This site posed a problem of mixed chemistry: acidic side chains, which are costly to strip of water, lay among aromatic rings and exposed backbone. A binder had to cover the nonpolar patches without leaving polar groups stranded. The target was a contact-dependent growth inhibition immunity protein from Methyloversatilis, possibly a single domain of it, and the binder was a nanobody. All structures and outcomes here were computed, so every statement about binding is a prediction and not a measurement.

Target sequence: MNDDFPNLGEFLGCYFHQDWPCDDESAIAVVERYLREWPSDEVQVVVKEIGQLLEEAESEENLRTTVMKLGSYYEVGADGLTYRDWLKSVSDRLAAG

Starting nanobody: QVQLQESGGGLVEAGGSLRLSCLGSGLFSSIAIVGWFRQAPGKEREFVASIKMSTGNTNYADSVKGRFTISRDNAKNTVYLQMSSLKPEDTAVYYCAGYQIGYAPVWGQGTQVTVSS

Folding the sequences together gives this model.
């Protein structure tokens, strides 16, 4: 269930939706647009939830499955990244504001 | 499937007030976030305000804080934008957008707000 990560789920599902490449040129561009559209205190809630997920996840497969269940259509592996590394990079970018 | 319809725009003098409505039809209960955006001629569309439908939490652009209030009426499938202390620079087409998890945002067709001095 995505009840443990409600704000992360809204970010992932609403911004990495099924047609996300029509909105942005890359996953990095999606994150930059999210930062422009939302205030810092809202963004920092997502940062905290990413940290919780990274702490709780037992495996790369668990991360992939959780991110997909939260509504993301972004295929992280197609860009040569692991979900752990990608999530860490997203968290770092969001935290830096 | 969700469709959105804005209404409530019009001509108003500076200092006046208007209330915009964003009426949802179809699976409106599946909308996670409703946002208001505006676009003046020759400018990029900009964020105005948003509301998280699950919590009622709201966010505002700095340019409208203290003057605009976003709210919802779940019984009517409607999100409102109460605009007060209107200024000529608020003149724009106002759009509502509904965000669903997993789907592209749904946009209304827009409603014109014109603030005269």
């Amino acid at each position: 269930m995505n009840d443990d990560f409600p704000n992360l789920g809204e970010f992932l599902g609403c911004y990495f939706h099924q047609d996300w490449p029509c909105d942005d040129e890359s996953a990095i561009a999606v994150v930059e647009r999210y930062l422009r559209e939302w205030p810092s205190d809202e963004v920092q809630v997502v940062v905290k939830e990413i940290g919780q997920l990274l702490e709780e996840a037992e495996s790369e497969e668990n991360l992939r499955t959780t991110v997909m269940k939260l509504g993301s259509y972004y295929e992280v592996g197609a860009d040569g990244l692991t979900y752990r590394d990608w999530l860490k990079s997203v968290s770092d970018r969001l935290a830096a504001g | 499937q969700v469709q959105l319809q804005e209404s409530g725009g019009g001509l108003v003098e500076a200092g006046g007030s208007l209330r915009l409505s964003c009426l949802g039809s179809g699976l409106f209960s599946s909308i996670a976030i409703v946002g208001w955006f505006r676009q003046a001629p020759g400018k990029e569309r900009e964020f105005v305000a948003s509301i998280k439908m699950s919590t009622g939490n709201t966010n505002y652009a700095d340019s409208v804080k203290g003057r605009f209030t976003i709210s919802r009426d779940n019984a009517k499938n409607t999100v409102y934008l109460q605009m007060s202390s209107l200024k000529p620079e608020d003149t724009a087409v106002y759009y509502c957008a509904g965000y669903q998890i997993g789907y592209a945002p749904v946009w209304g067709q827009g409603t014109q707000v014109t603030v005269s001095s």

Residues are numbered sequentially along each chain, not by an antibody scheme. In the starting model, the binder's I33 (CDR1) and S50, K52 and N59 (CDR2) gathered around the target's W38, while CDR3 lay across the target's G13, C14, H17 and Q18. Each variant was built on the current lead, initially this design, and compared with it. All swaps were in the binder.

## Variant 1: N59M and Y103A

Together, N59M and Y103A were computed to be unfavorable. In CDR2, N59 had rested against the target's W38 and P39, and in CDR3, Y103 had covered the target's Q18. Methionine removed a polar amide and alanine removed a ring, but with no reliable pose, neither loss could be singled out.

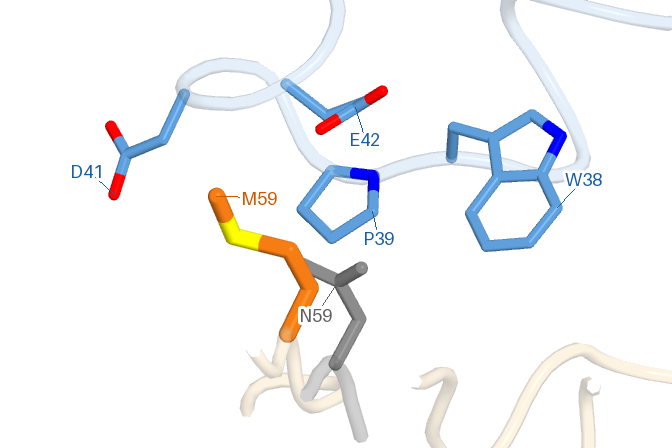
N59M near the target's W38, P39, D41 and E42, with the old side chain gray, the new one orange and target residues blue. In every panel, a dashed line is a polar contact in that particular model; the text follows the consensus of the predictions, so the two can differ.

## Variant 2: N59I

N59I left the modelled interface essentially unchanged. Isoleucine kept the target's P39 and traded W38 for E42. Elsewhere, the binder's F47 settled against W38 and P39 and its I33 reached E10, while its P105 left H17. Packing seemed to be redistributed without net gain, and the starting design remained the lead.

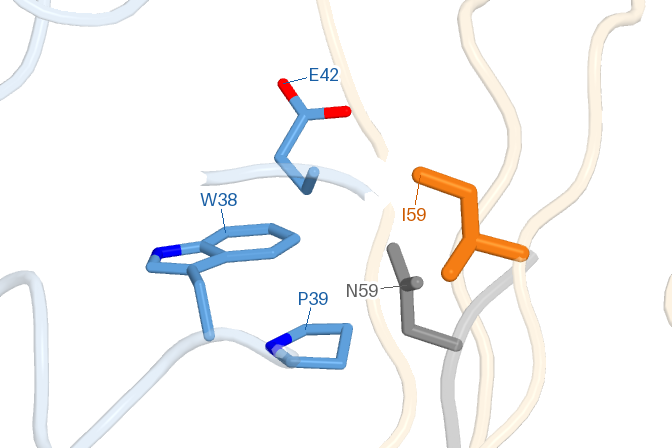
N59I with the target's W38, P39 and E42.

## Variant 3: K52H and A104L

With K52H and A104L, the modelled interface deteriorated sharply. K52 in CDR2 had formed salt bridges with the target's E10 and E42, hydrogen-bonded to N7 and lain against W38. Histidine, shorter and mostly neutral, would struggle to replace it. However, leucine also added bulk in CDR3, where A104 had grazed the target's H17 and D19, and no dependable pose emerged to separate these effects.

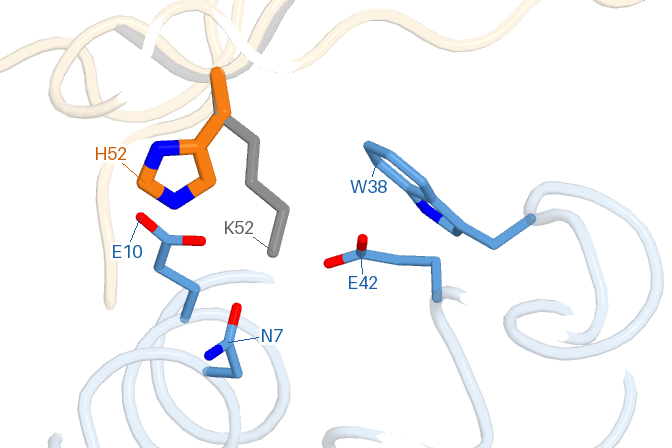
K52H, laid onto the earlier design's pose, with the target's N7, E10, W38 and E42.

## Variant 4: Y99F

The single swap Y99F was computed to be unfavorable. Y99 in CDR3 had packed against the target's C14, and the variant could not be placed with confidence. Phenylalanine lacks only the hydroxyl, so that group apparently mattered, although the starting contacts did not show why.

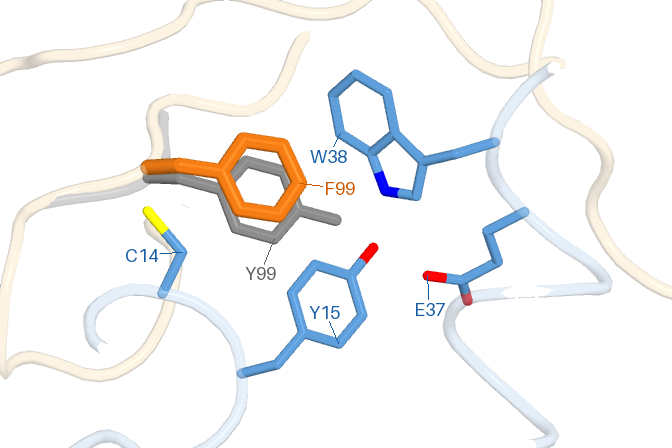
Y99F beside the target's C14, Y15, E37 and W38.

## Variant 5: S54T and G102D

S54T with G102D was computed to be about neutral, and neither was kept. In CDR2, threonine skimmed the target's E10 as serine had. In CDR3, D102 preserved glycine's backbone hydrogen bonds to the target's G13 and Q18 and added packing on Y73, while the binder's Y99 gained a hydrogen bond to E37. Main-chain bonds can survive a change of side chain, which may explain the tolerance.

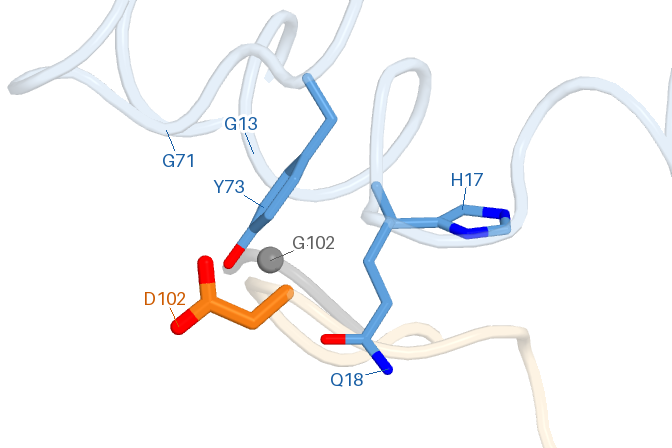
G102D among the target's G13, H17, Q18, G71 and Y73.

## Variant 6: N59L and Y99H

Combining N59L with Y99H made the modelled interface deteriorate badly. Leucine replaced the amide beside the target's W38 and P39, and histidine put a smaller ring where tyrosine had met C14. No trustworthy pose remained. The earlier sensitivity of position 99 made histidine a suspect, but leucine could have contributed.

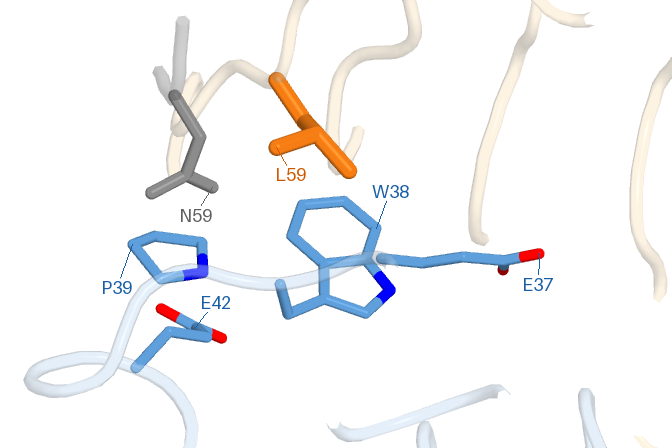
N59L near the target's E37, W38, P39 and E42.

## Variant 7: I101K

I101K improved the modelled interface and became the current lead. In CDR3, isoleucine had packed on the target's G13; lysine kept that contact and extended to E10. The binder's I33 also met E10, and its Y99 hydrogen-bonded to E37. A long, positive side chain plausibly suited this acidic neighborhood, although no salt bridge from K101 appeared.

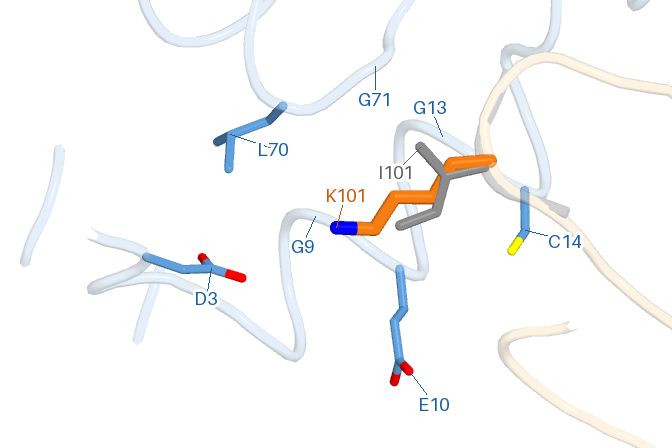
I101K with the target's D3, G9, E10, G13, C14, L70 and G71.

## Variant 8: S54R and Q100L

The pair S54R and Q100L was computed to be favorable, and both were carried forward. Where serine had hardly reached the target's E10, arginine formed a salt bridge with it, hydrogen-bonded to N7 and packed on P6. L100 in CDR3, like glutamine, only brushed the target's G13 and C14. Meanwhile the binder's I33 left E10, and its Y99 lost Y15 and the bond to E37. The contacts pointed toward arginine, but neither swap was tested alone.

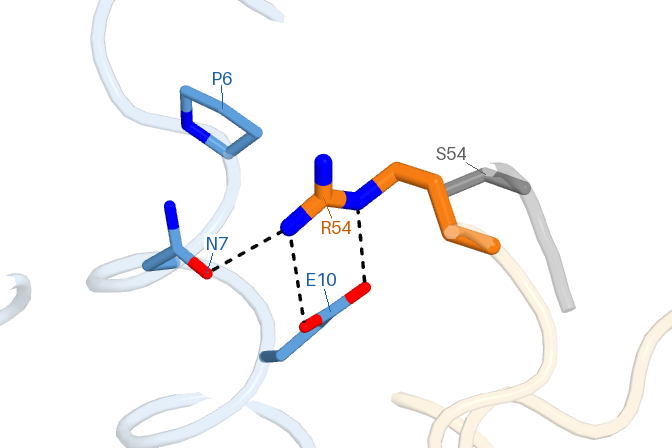
S54R with the target's P6, N7 and E10.

## Variant 9: A32L

A32L was computed to be strongly unfavorable. At this CDR1 position, leucine made no more than alanine's glancing contact with the target's E10 and C14. The binder's I33 and F47 gained packing, but its K52 came off W38 and its R54 lost P6 and N7. The extra bulk may have displaced neighboring CDR2 while adding little itself.

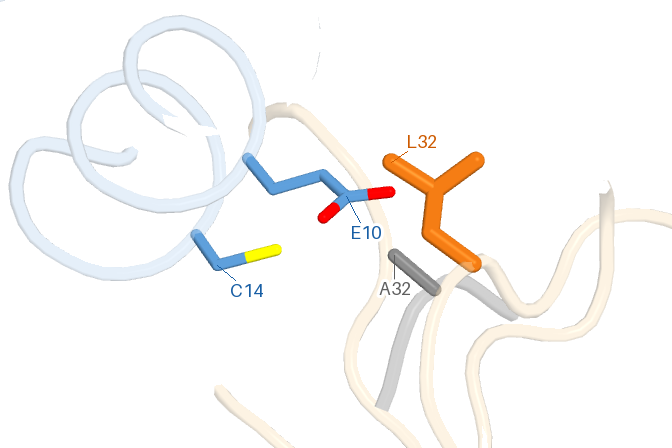
A32L next to the target's E10 and C14.

## Variant 10: G102H and Y103K

After the swaps G102H and Y103K, the modelled interface deteriorated. H102 retained the backbone bonds to the target's G13 and Q18, but K103 only skirted Q18, which tyrosine had covered. The binder's K101 also lost G9, although its Y99 regained Y15 and E37. Removing the ring at 103 was a possible cause, unproven because it never occurred alone.

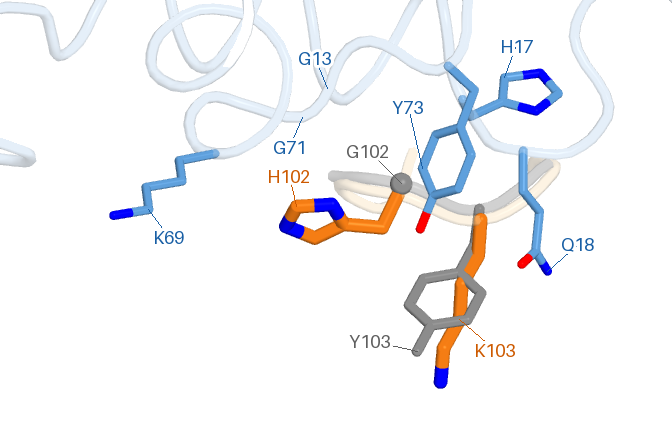
G102H and Y103K with the target's G13, H17, Q18, K69, G71 and Y73.

## Variant 11: Y99F

Repeated on the newer lead, Y99F was computed to be highly unfavorable. Phenylalanine kept the target's C14 and also packed on Y15 and W38, so wider packing did not compensate for the hydroxyl. That group could bond to the target's E37 in related models, but the bond was absent from this lead, leaving the explanation incomplete.

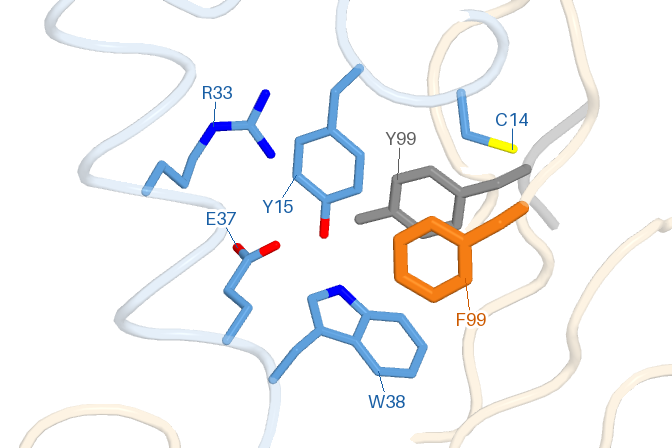
Y99F among the target's C14, Y15, R33, E37 and W38.

## Variant 12: S50T and P105L

The modelled interface deteriorated when S50T was paired with P105L. T50 stayed on the target's W38 and added a hydrogen bond to the E37 backbone, and the binder's Y99 regained Y15 and E37. However, L105 in CDR3 lost proline's packing on H17, and the binder's R54 let go of P6, N7 and E10. These losses probably outweighed the gains.

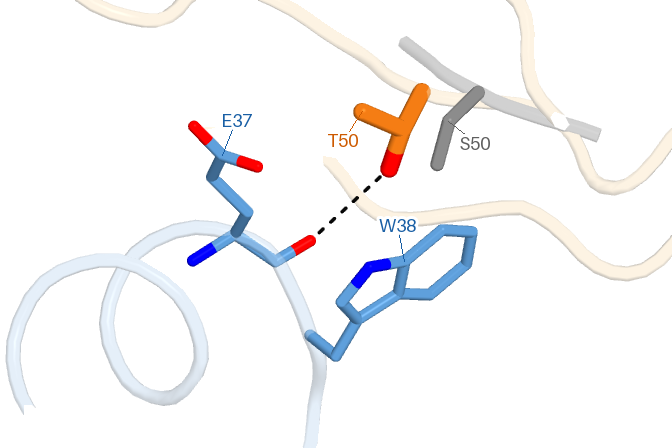
S50T beside the target's E37 and W38.

## Variant 13: Y99T

Y99T caused a steep deterioration of the modelled interface. Threonine still touched the target's C14, but the binder's K52 lost its salt bridge to E10, its K101 left G9 and its P105 left H17. A hydroxyl on a short side chain was apparently no substitute for one at the end of a ring.

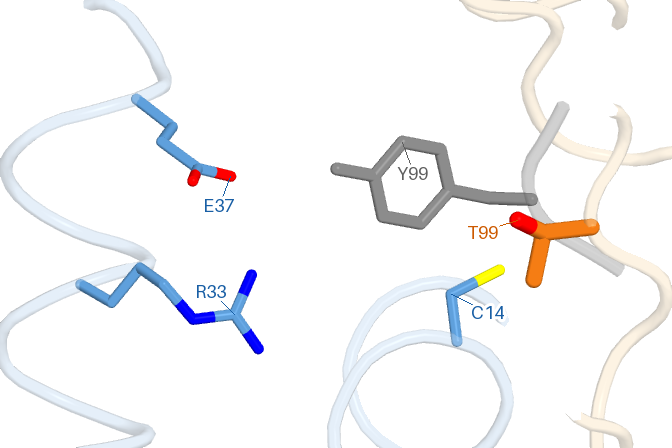
Y99T with the target's C14, R33 and E37.

## Variant 14: N59K and G102N

With N59K and G102N, the modelled interface improved, and both swaps entered the lead. N59 had touched the target's W38 and P39 and bonded to the E37 backbone. Lysine stretched along R36 through P39 and hydrogen-bonded to S40, while the binder's S50 traded W38 packing for the backbone bond. N102 kept the bond to the target's G13 but not Q18. The binder's A32 met E10 and its F47 met R36, while its R54 lost P6 and N7. Lysine's long chain and polar tip offered a likely, though not isolated, explanation.

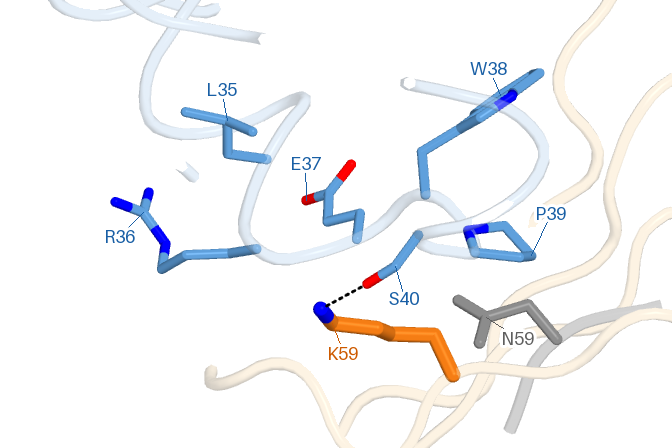
N59K along the target's L35, R36, E37, W38, P39 and S40.

## Variant 15: N102G and A104R

N102G together with A104R was computed to be very unfavorable. Glycine restored the backbone bond to the target's Q18. Arginine, unlike alanine, packed on H17, bonded to the C22 backbone and formed a salt bridge with D23. Elsewhere, the binder's A32, F37 and F47 lost E10, E37 and R36 respectively, as I33 and F47 found other partners. Attractive local contacts may have shifted the whole binder, though this did not clearly explain so large a decline.

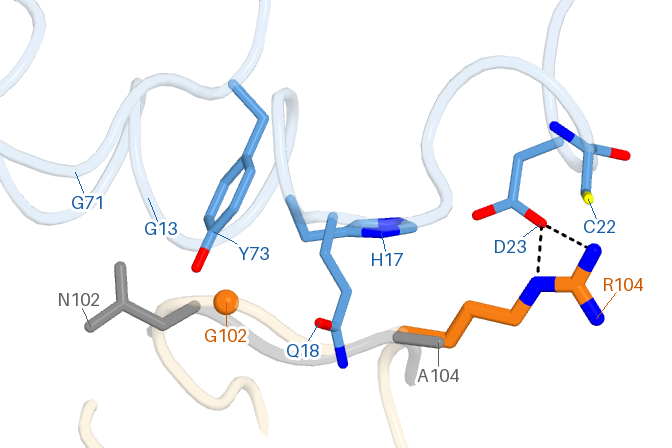
N102G and A104R with the target's G13, H17, Q18, C22, D23, G71 and Y73.

## Variant 16: Y99F and L100Q

Under Y99F and L100Q, the modelled interface deteriorated severely, leaving no credible pose. In this lead, Y99 had packed on the target's C14 and Y15 and hydrogen-bonded to R33 and E37, bonds that a phenylalanine side chain cannot make. L100 had been only lightly engaged with G13 and C14, so the hydroxyl seemed the likelier cause.

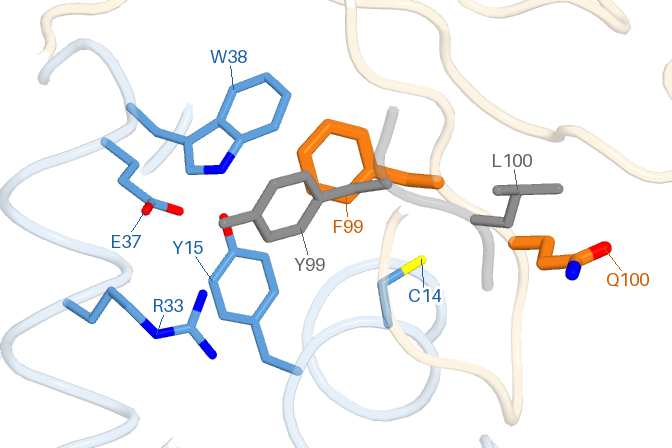
Y99F and L100Q with the target's C14, Y15, R33, E37 and W38.

## Variant 17: K101H and A104L

K101H plus A104L was computed to be markedly unfavorable. K101 had lain over the target's G9 and G13, and A104 had just reached H17. Histidine gave up length and most of the charge, while leucine added bulk. The pose was too uncertain to apportion the effect.

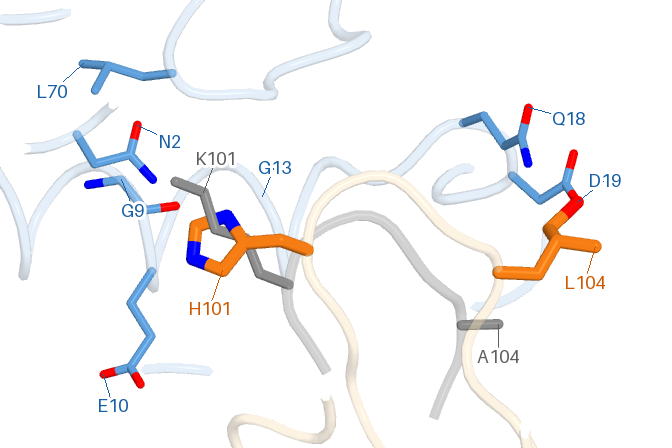
K101H and A104L with the target's N2, G9, E10, G13, Q18, D19 and L70.

## What the predictions favored

The best design was variant 14, carrying S54R, N59K, Q100L, I101K and G102N. Its modelled interface was confidently placed and far better than the starting one.

Final nanobody: QVQLQESGGGLVEAGGSLRLSCLGSGLFSSIAIVGWFRQAPGKEREFVASIKMRTGNTKYADSVKGRFTISRDNAKNTVYLQMSSLKPEDTAVYYCAGYLKNYAPVWGQGTQVTVSS

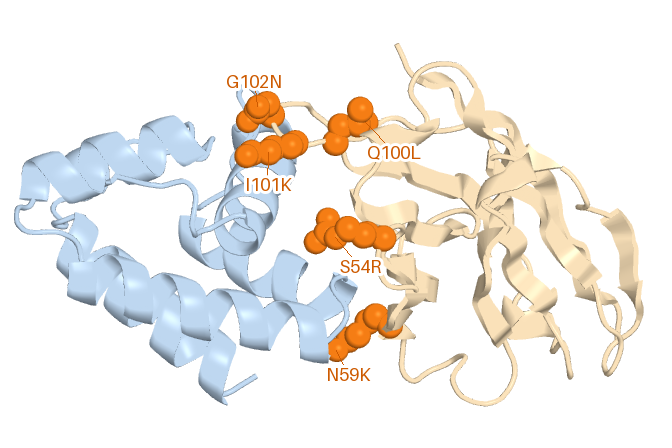
The whole final complex, with the target pale blue, the binder pale orange and side chains that differ from the start as orange spheres.

The predictions favored long, positive side chains facing this acidic surface. The binder's K52 bridged the target's E10 and E42, K59 followed the stretch from R36 to S40, and K101 covered G9 and G13. Of these, only K101 was supported by a single swap. R54 arrived in a favorable pair but was not a main contact in the final model.

The clearest preference was for tyrosine at binder position 99, with its ring on the target's C14 and Y15 and its hydroxyl reaching R33 and E37. Around it, the binder's I33, F37 and F47 supplied nonpolar packing along R36 to P39, while the small, polar S50, T55 and N57 bonded to E37 or E42. Position 102 held the target's G13 through its backbone and tolerated some variety.

The predictions argued against replacing Y99 or enlarging A32. More tentatively, since the swaps came in pairs, they disfavored bulk at 104, histidine at 52 or 101, and loss of Y103 or P105. They favored added contacts mainly when the rest of the interface held together.